# Editing a helical minibinder against an archaeal cysteinyl-tRNA synthetase domain

The target is an archaeal cysteinyl-tRNA synthetase class Ia DALR domain-containing protein, possibly just one domain of it: MDFSFEAMEEAKSAVARVYNFLAEAERIPAEVNPADPEFPQFLAKEKERFHAELQDDFNTPGGLAVIQEIISEAYRRNDPGAMRQAAQVVRELGRPLGLFQGEGAPTELGKLSEELLDLVVELRTILRKKKNFALADMIREKLGKLGVELRDGPEGTRWVLRT

The starting design is a 63-residue minibinder: DEEEEDDRIKKILKKIAARLRKAFRNSGSFSKDDKEILKKLKELVFEIRFALIDYLIEEKKKQ

The site is a mostly helical stretch of the target from Thr107 to Leu146, rich in leucine and isoleucine and bordered by charged residues such as Glu115, Glu122, Lys130 and Lys142. The binder lays two helices against it. Binder residues have numbers below 64, while all those of the site are above 100.

Every structure and binding effect here is a model's prediction, and none is an experimental measurement. Each variant is compared with the parent sequence, meaning the best design up to that point.

## The faces of the two helices

R8K+L52F ranks lower than the starting design. On helix 1, Arg8 forms a salt bridge with target Glu122 and lies against Ile126, whereas lysine keeps the charge but loses the bridge and only grazes Ile126. On helix 2, Leu52 fits against target Leu123 and Leu127, and phenylalanine gives up both for a glancing touch on Leu135. Binder Ala51 picks up Leu135, but Leu38, Leu41 and Tyr55 each lose packing. Either edit could be responsible.

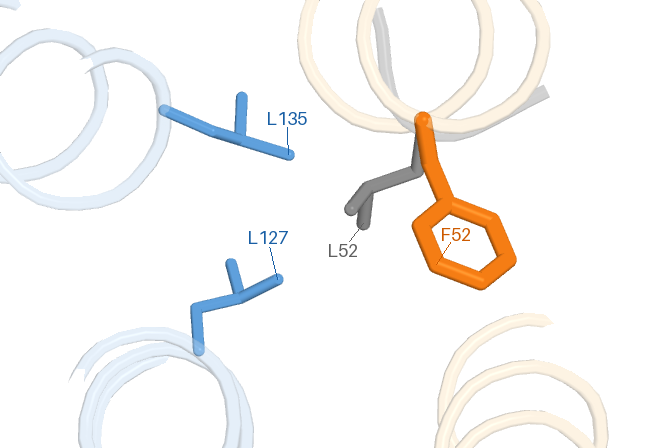
L52F with the old binder laid onto the new pose, showing the old side chain in gray, the new one in orange and target Leu127 and Leu135 in blue. The close-ups each come from a single predicted structure, whose polar contacts are dashed; only those that persist from model to model count as bonds in the text.

R8W+I16W is predicted to bind far worse. Tryptophan removes the charge that pairs Arg8 with target Glu122, and a second bulky ring replaces Ile16, which sits against target Leu116 and Leu119. The variant has no reliable pose, so crowding is a plausible but untested explanation.

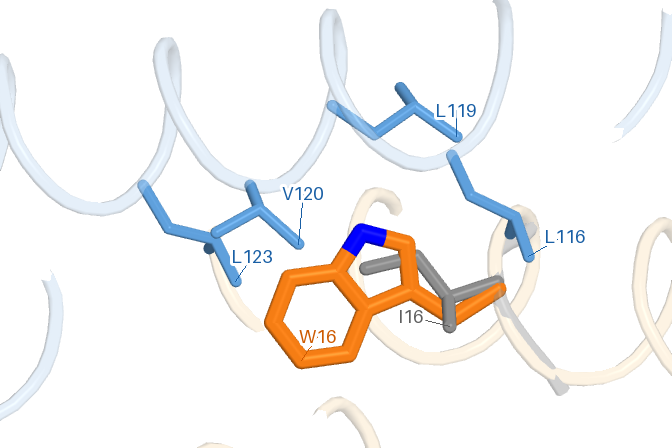
I16W laid onto the earlier design's pose, with target Leu116, Leu119, Val120 and Leu123.

K40M+L52Y comes out behind in the prediction. In the parent sequence, Lys40 on helix 2 rests on target Leu146, and Leu52 on Leu123 and Leu127. The new contacts are unknown because the placement is uncertain. Both aromatic replacements at 52 appear in lower-ranking variants, which suggests a preference for leucine, though neither is tested alone.

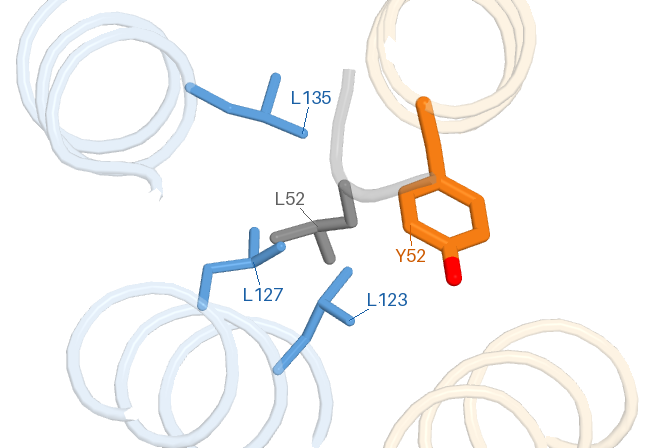
L52Y beside target Leu123, Leu127 and Leu135.

I12K is predicted to impair binding. Ile12, in the middle of helix 1, lies across target Leu119, Glu122 and Leu123. Lysine keeps Leu119 and forms a salt bridge with Glu122, but leaves Leu123. The binder shifts: Ile9, Leu13 and Ile16 find new leucine contacts, while Glu5 loses its bridge to target Lys129 and Arg8 and Lys15 lose packing. The new ion pair apparently does not make up for bringing a charge to this largely nonpolar spot.

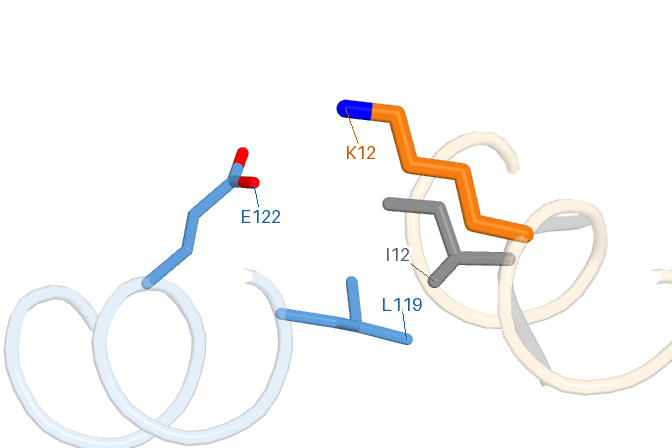
I12K with target Leu119 and Glu122, the old binder laid onto the new pose.

L13H ranks far lower. Leu13 only brushes target Leu123, yet with histidine there the model cannot place the binder with confidence. So light a contact does not explain the drop. Leucine may instead help hold the binder's own helices together.

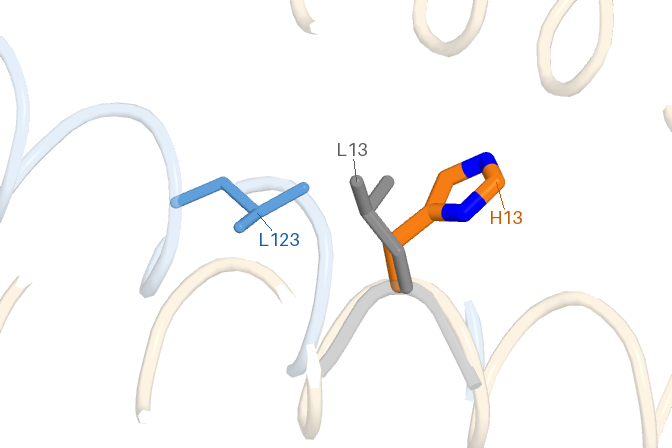
L13H near target Leu123, with the variant laid onto the earlier design's pose.

## The start of helix 1 and the flank of helix 2

E5L is predicted to improve binding. Glu5 lies against target Ile126 and Lys130 and forms a salt bridge with Lys129. Leucine gives up the bridge and keeps the packing. An exposed ion pair often contributes little because water competes for both charges, and leucine is probably a better partner for Ile126 and the hydrocarbon stem of Lys130. This variant becomes the parent sequence.

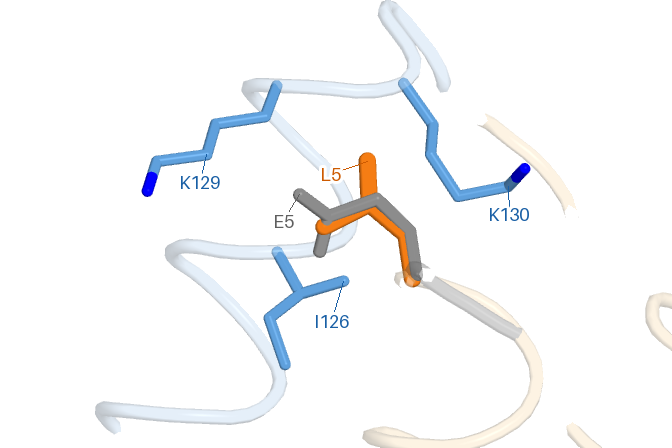
E5L with target Ile126, Lys129 and Lys130, the old binder laid onto the new pose.

E36R+E47G comes out ahead in the prediction. Both positions are on helix 2, and 36 makes no lasting target contact with either side chain. Glu47 lies against target Lys142 and pairs with its charge, while glycine scarcely reaches it. Binder Leu44 gains packing on Leu143, and Asn26 loses the hydrogen bond and packing it has with Glu108 in the parent sequence. These changes offer no clear explanation, and neither edit can be credited alone. Both are carried forward.

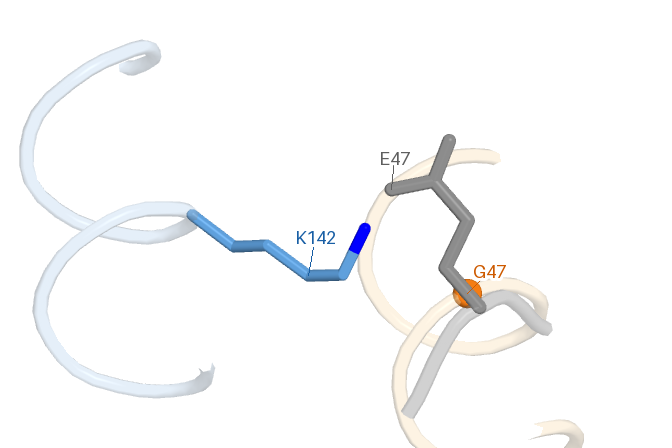
E47G next to target Lys142.

## Along helix 1 and across to helix 2

I12K, now made on the updated parent sequence, is predicted to bind far worse. Ile12 still covers target Leu119, Glu122 and Leu123, and this time the lysine variant has no dependable pose. Seeing the same direction in two backgrounds strengthens the inference that a long, positively charged side chain does not suit this position.

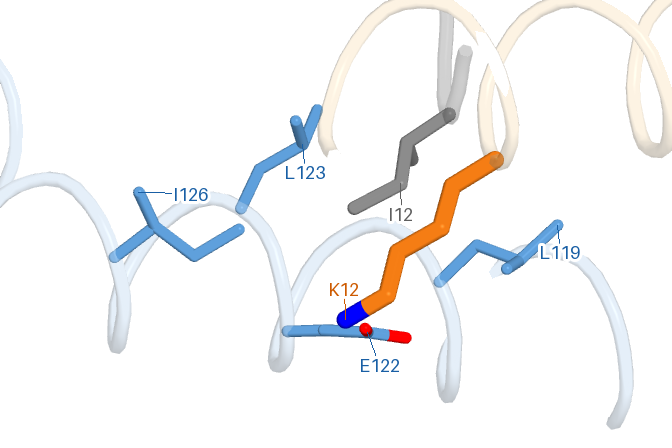
I12K laid onto the earlier design's pose, among target Leu119, Glu122, Leu123 and Ile126.

R19I+I53E ranks higher. Arg19 on helix 1 forms a salt bridge with target Glu115, whereas isoleucine settles against Leu112, Glu115 and Leu116. Nearby, binder Lys22 gains Leu112 and Asn26 recovers its hydrogen bond and packing with Glu108, although Leu41 leaves Leu116. Position 53 on helix 2 has no consistent target contact before or after. Covering the leucines is an attractive explanation, but Glu53 could also contribute through the binder's fold or charge. The parent sequence takes both edits.

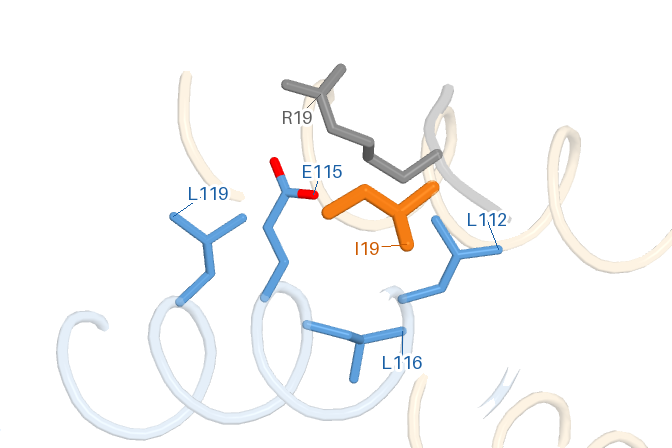
R19I among target Leu112, Glu115, Leu116 and Leu119.

A23M leaves predicted binding about the same. Ala23, late in helix 1, only just reaches target Leu112, while methionine extends over Leu109, Leu112 and Ser113. The extra packing brings no clear gain, perhaps because immobilizing a flexible side chain has a cost. Alanine stays.

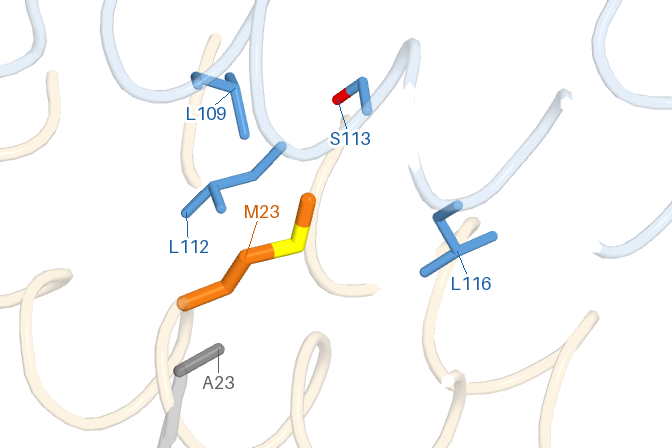
A23M with target Leu109, Leu112, Ser113 and Leu116.

K40W comes out far behind in the prediction. Tryptophan rests on target Leu146, as Lys40 does. Elsewhere, binder Leu41 regains Leu116, but Lys22 loses Leu112 and Asn26 loses its hold on Glu108. The ring may alter how the binder sits, or the lysine's charge may matter. The earlier K40M+L52Y also removes that charge, but cannot settle the question.

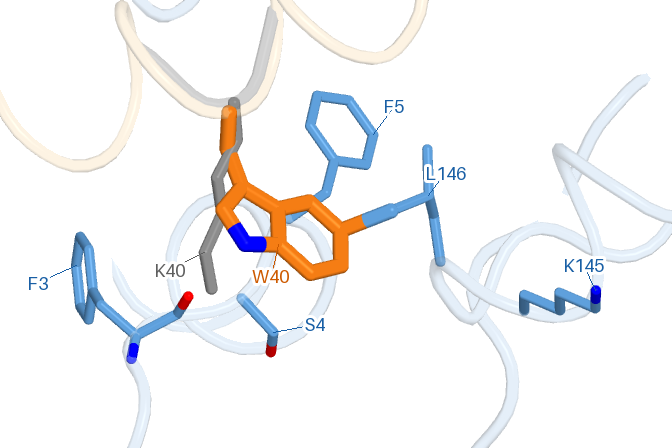
K40W with target Phe3, Ser4, Phe5, Lys145 and Leu146, the old binder laid onto the new pose.

With A23V, the design is predicted to bind worse. Valine makes fuller contact with target Leu112 than alanine does, but binder Asn26 no longer lies against Glu108. Since the larger methionine is tolerated, size alone is an unlikely cause. Valine branches close to the backbone, which may fit this turn of helix poorly.

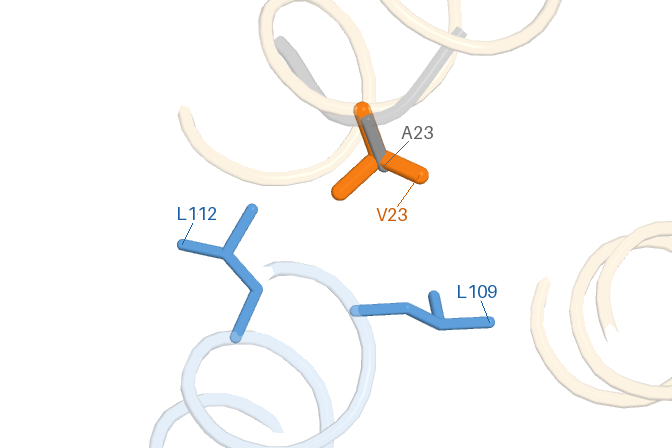
A23V beside target Leu109 and Leu112, the old binder laid onto the new pose.

I12T ranks about level with the parent sequence. Threonine keeps the contacts with target Leu119 and Leu123 and drops the one with Glu122. Binder Leu13 closes on Leu123, and Ile16 gains Val120 and Leu123. Unlike lysine, threonine is compact, uncharged and branched like isoleucine, which may let its neighbors compensate. Ile12 is retained.

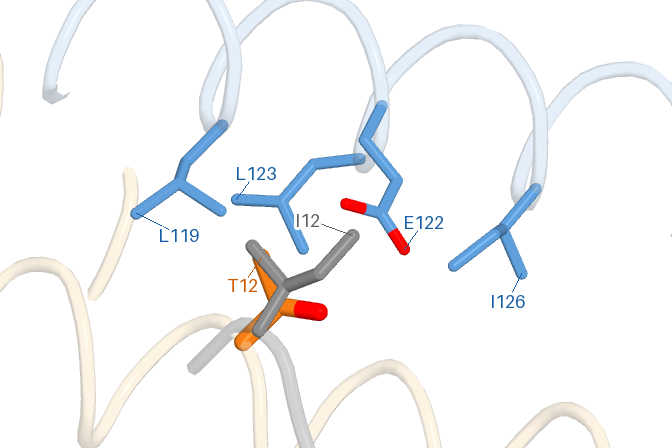
I12T among target Leu119, Glu122, Leu123 and Ile126.

## Packing positions on both helices

D34G+I48V makes no clear difference to the ranking. Asp34, early in helix 2, lies against target Leu109, which glycine hardly reaches. Ile48 sits on Val120 and Ile139, while the shorter valine only skims Leu123, Ile139 and Lys142. The thinner packing seems tolerable in this combination, but neither edit is kept.

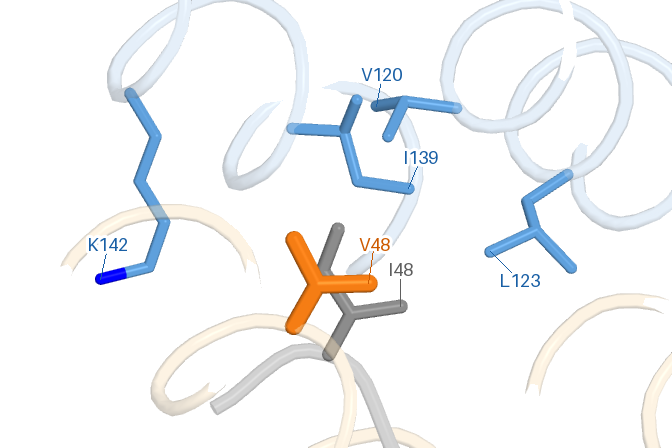
I48V with target Val120, Leu123, Ile139 and Lys142.

L13P+L44A is predicted to impair binding severely. Proline loses the light touch of Leu13 on target Leu123 and, lacking a backbone NH, is likely to distort helix 1. Leu44 spans target Lys142, Leu143 and Leu146, of which alanine keeps only Leu146. Contacts also rearrange around binder Leu5, Ile9 and Leu41, while Lys40 leaves Leu146 and Val45 leaves Leu116. A damaged helix, the missing packing or both could account for the result.

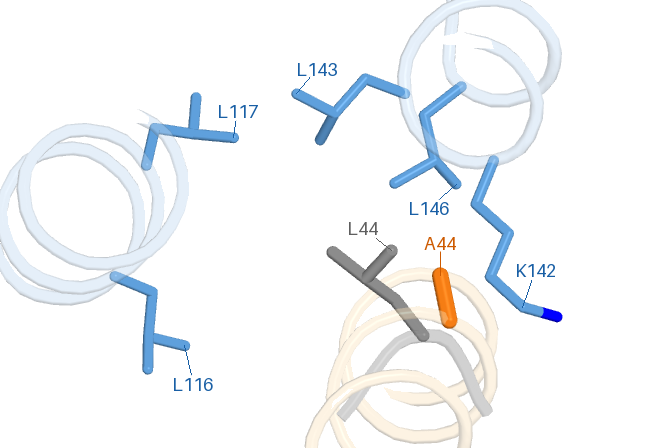
L44A with target Leu116, Leu117, Lys142, Leu143 and Leu146.

L5Y+I9Q ranks far below the parent sequence. Leu5 lies against target Ile126 and Lys130, and Ile9 against Leu123 and Ile126. The variant puts a bulky ring and a polar amide over this patch, and no trustworthy pose emerges. Glutamine seems ill suited to covering aliphatic residues, but its effect cannot be separated from that of tyrosine.

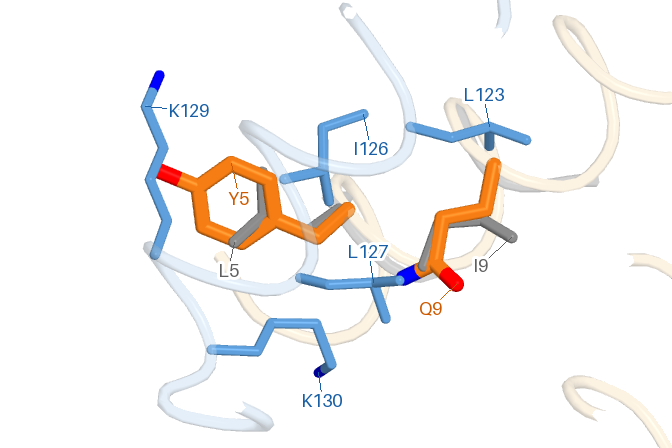
L5Y+I9Q laid onto the earlier design's pose, with target Leu123, Ile126, Leu127, Lys129 and Lys130.

## The interface as a whole

The best design carries E5L+R19I+E36R+E47G+I53E. It ranks far higher than the start, and its interface is predicted with confidence.

Final sequence: DEEELDDRIKKILKKIAAILRKAFRNSGSFSKDDKRILKKLKELVFGIRFALEDYLIEEKKKQ

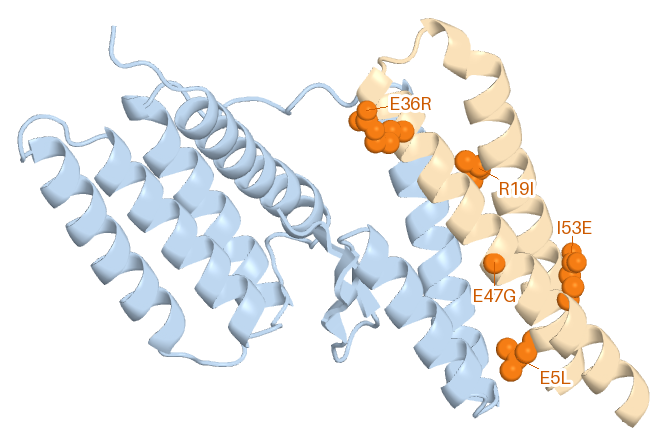
The final complex, with the target in pale blue, the binder in pale orange and the side chains that differ from the start as orange spheres.

The predictions favor a continuous aliphatic face on the binder. On helix 1, Leu5, Ile9, Ile12, Ile16 and Ile19 cover the target from Ile126 back to Leu112. On helix 2, Leu44, Val45, Ile48 and Leu52 meet the strip that includes target Leu116, Val120, Leu127, Ile139 and Leu143, while Phe30 and Ile37 cover Leu109. Threonine at 12, methionine at 23 and valine at 48 (alongside Gly34) are tolerated without a clear gain.

Polar contacts belong around the rim: Glu2 and Asp6 with target Lys130, Arg8 with Glu122, and Asn26 with Glu108. Not every salt bridge needs saving, since the original ones at 5, 19 and 47 all disappear as the ranking rises.

The predictions also favor keeping Leu13 and Lys40. Edits tested alone argue against lysine at 12, histidine at 13, valine at 23 and tryptophan at 40. Paired edits give less certain warnings against aromatic rings at 5, 8, 16 and 52, lysine at 8, glutamine at 9, proline at 13 and alanine at 44.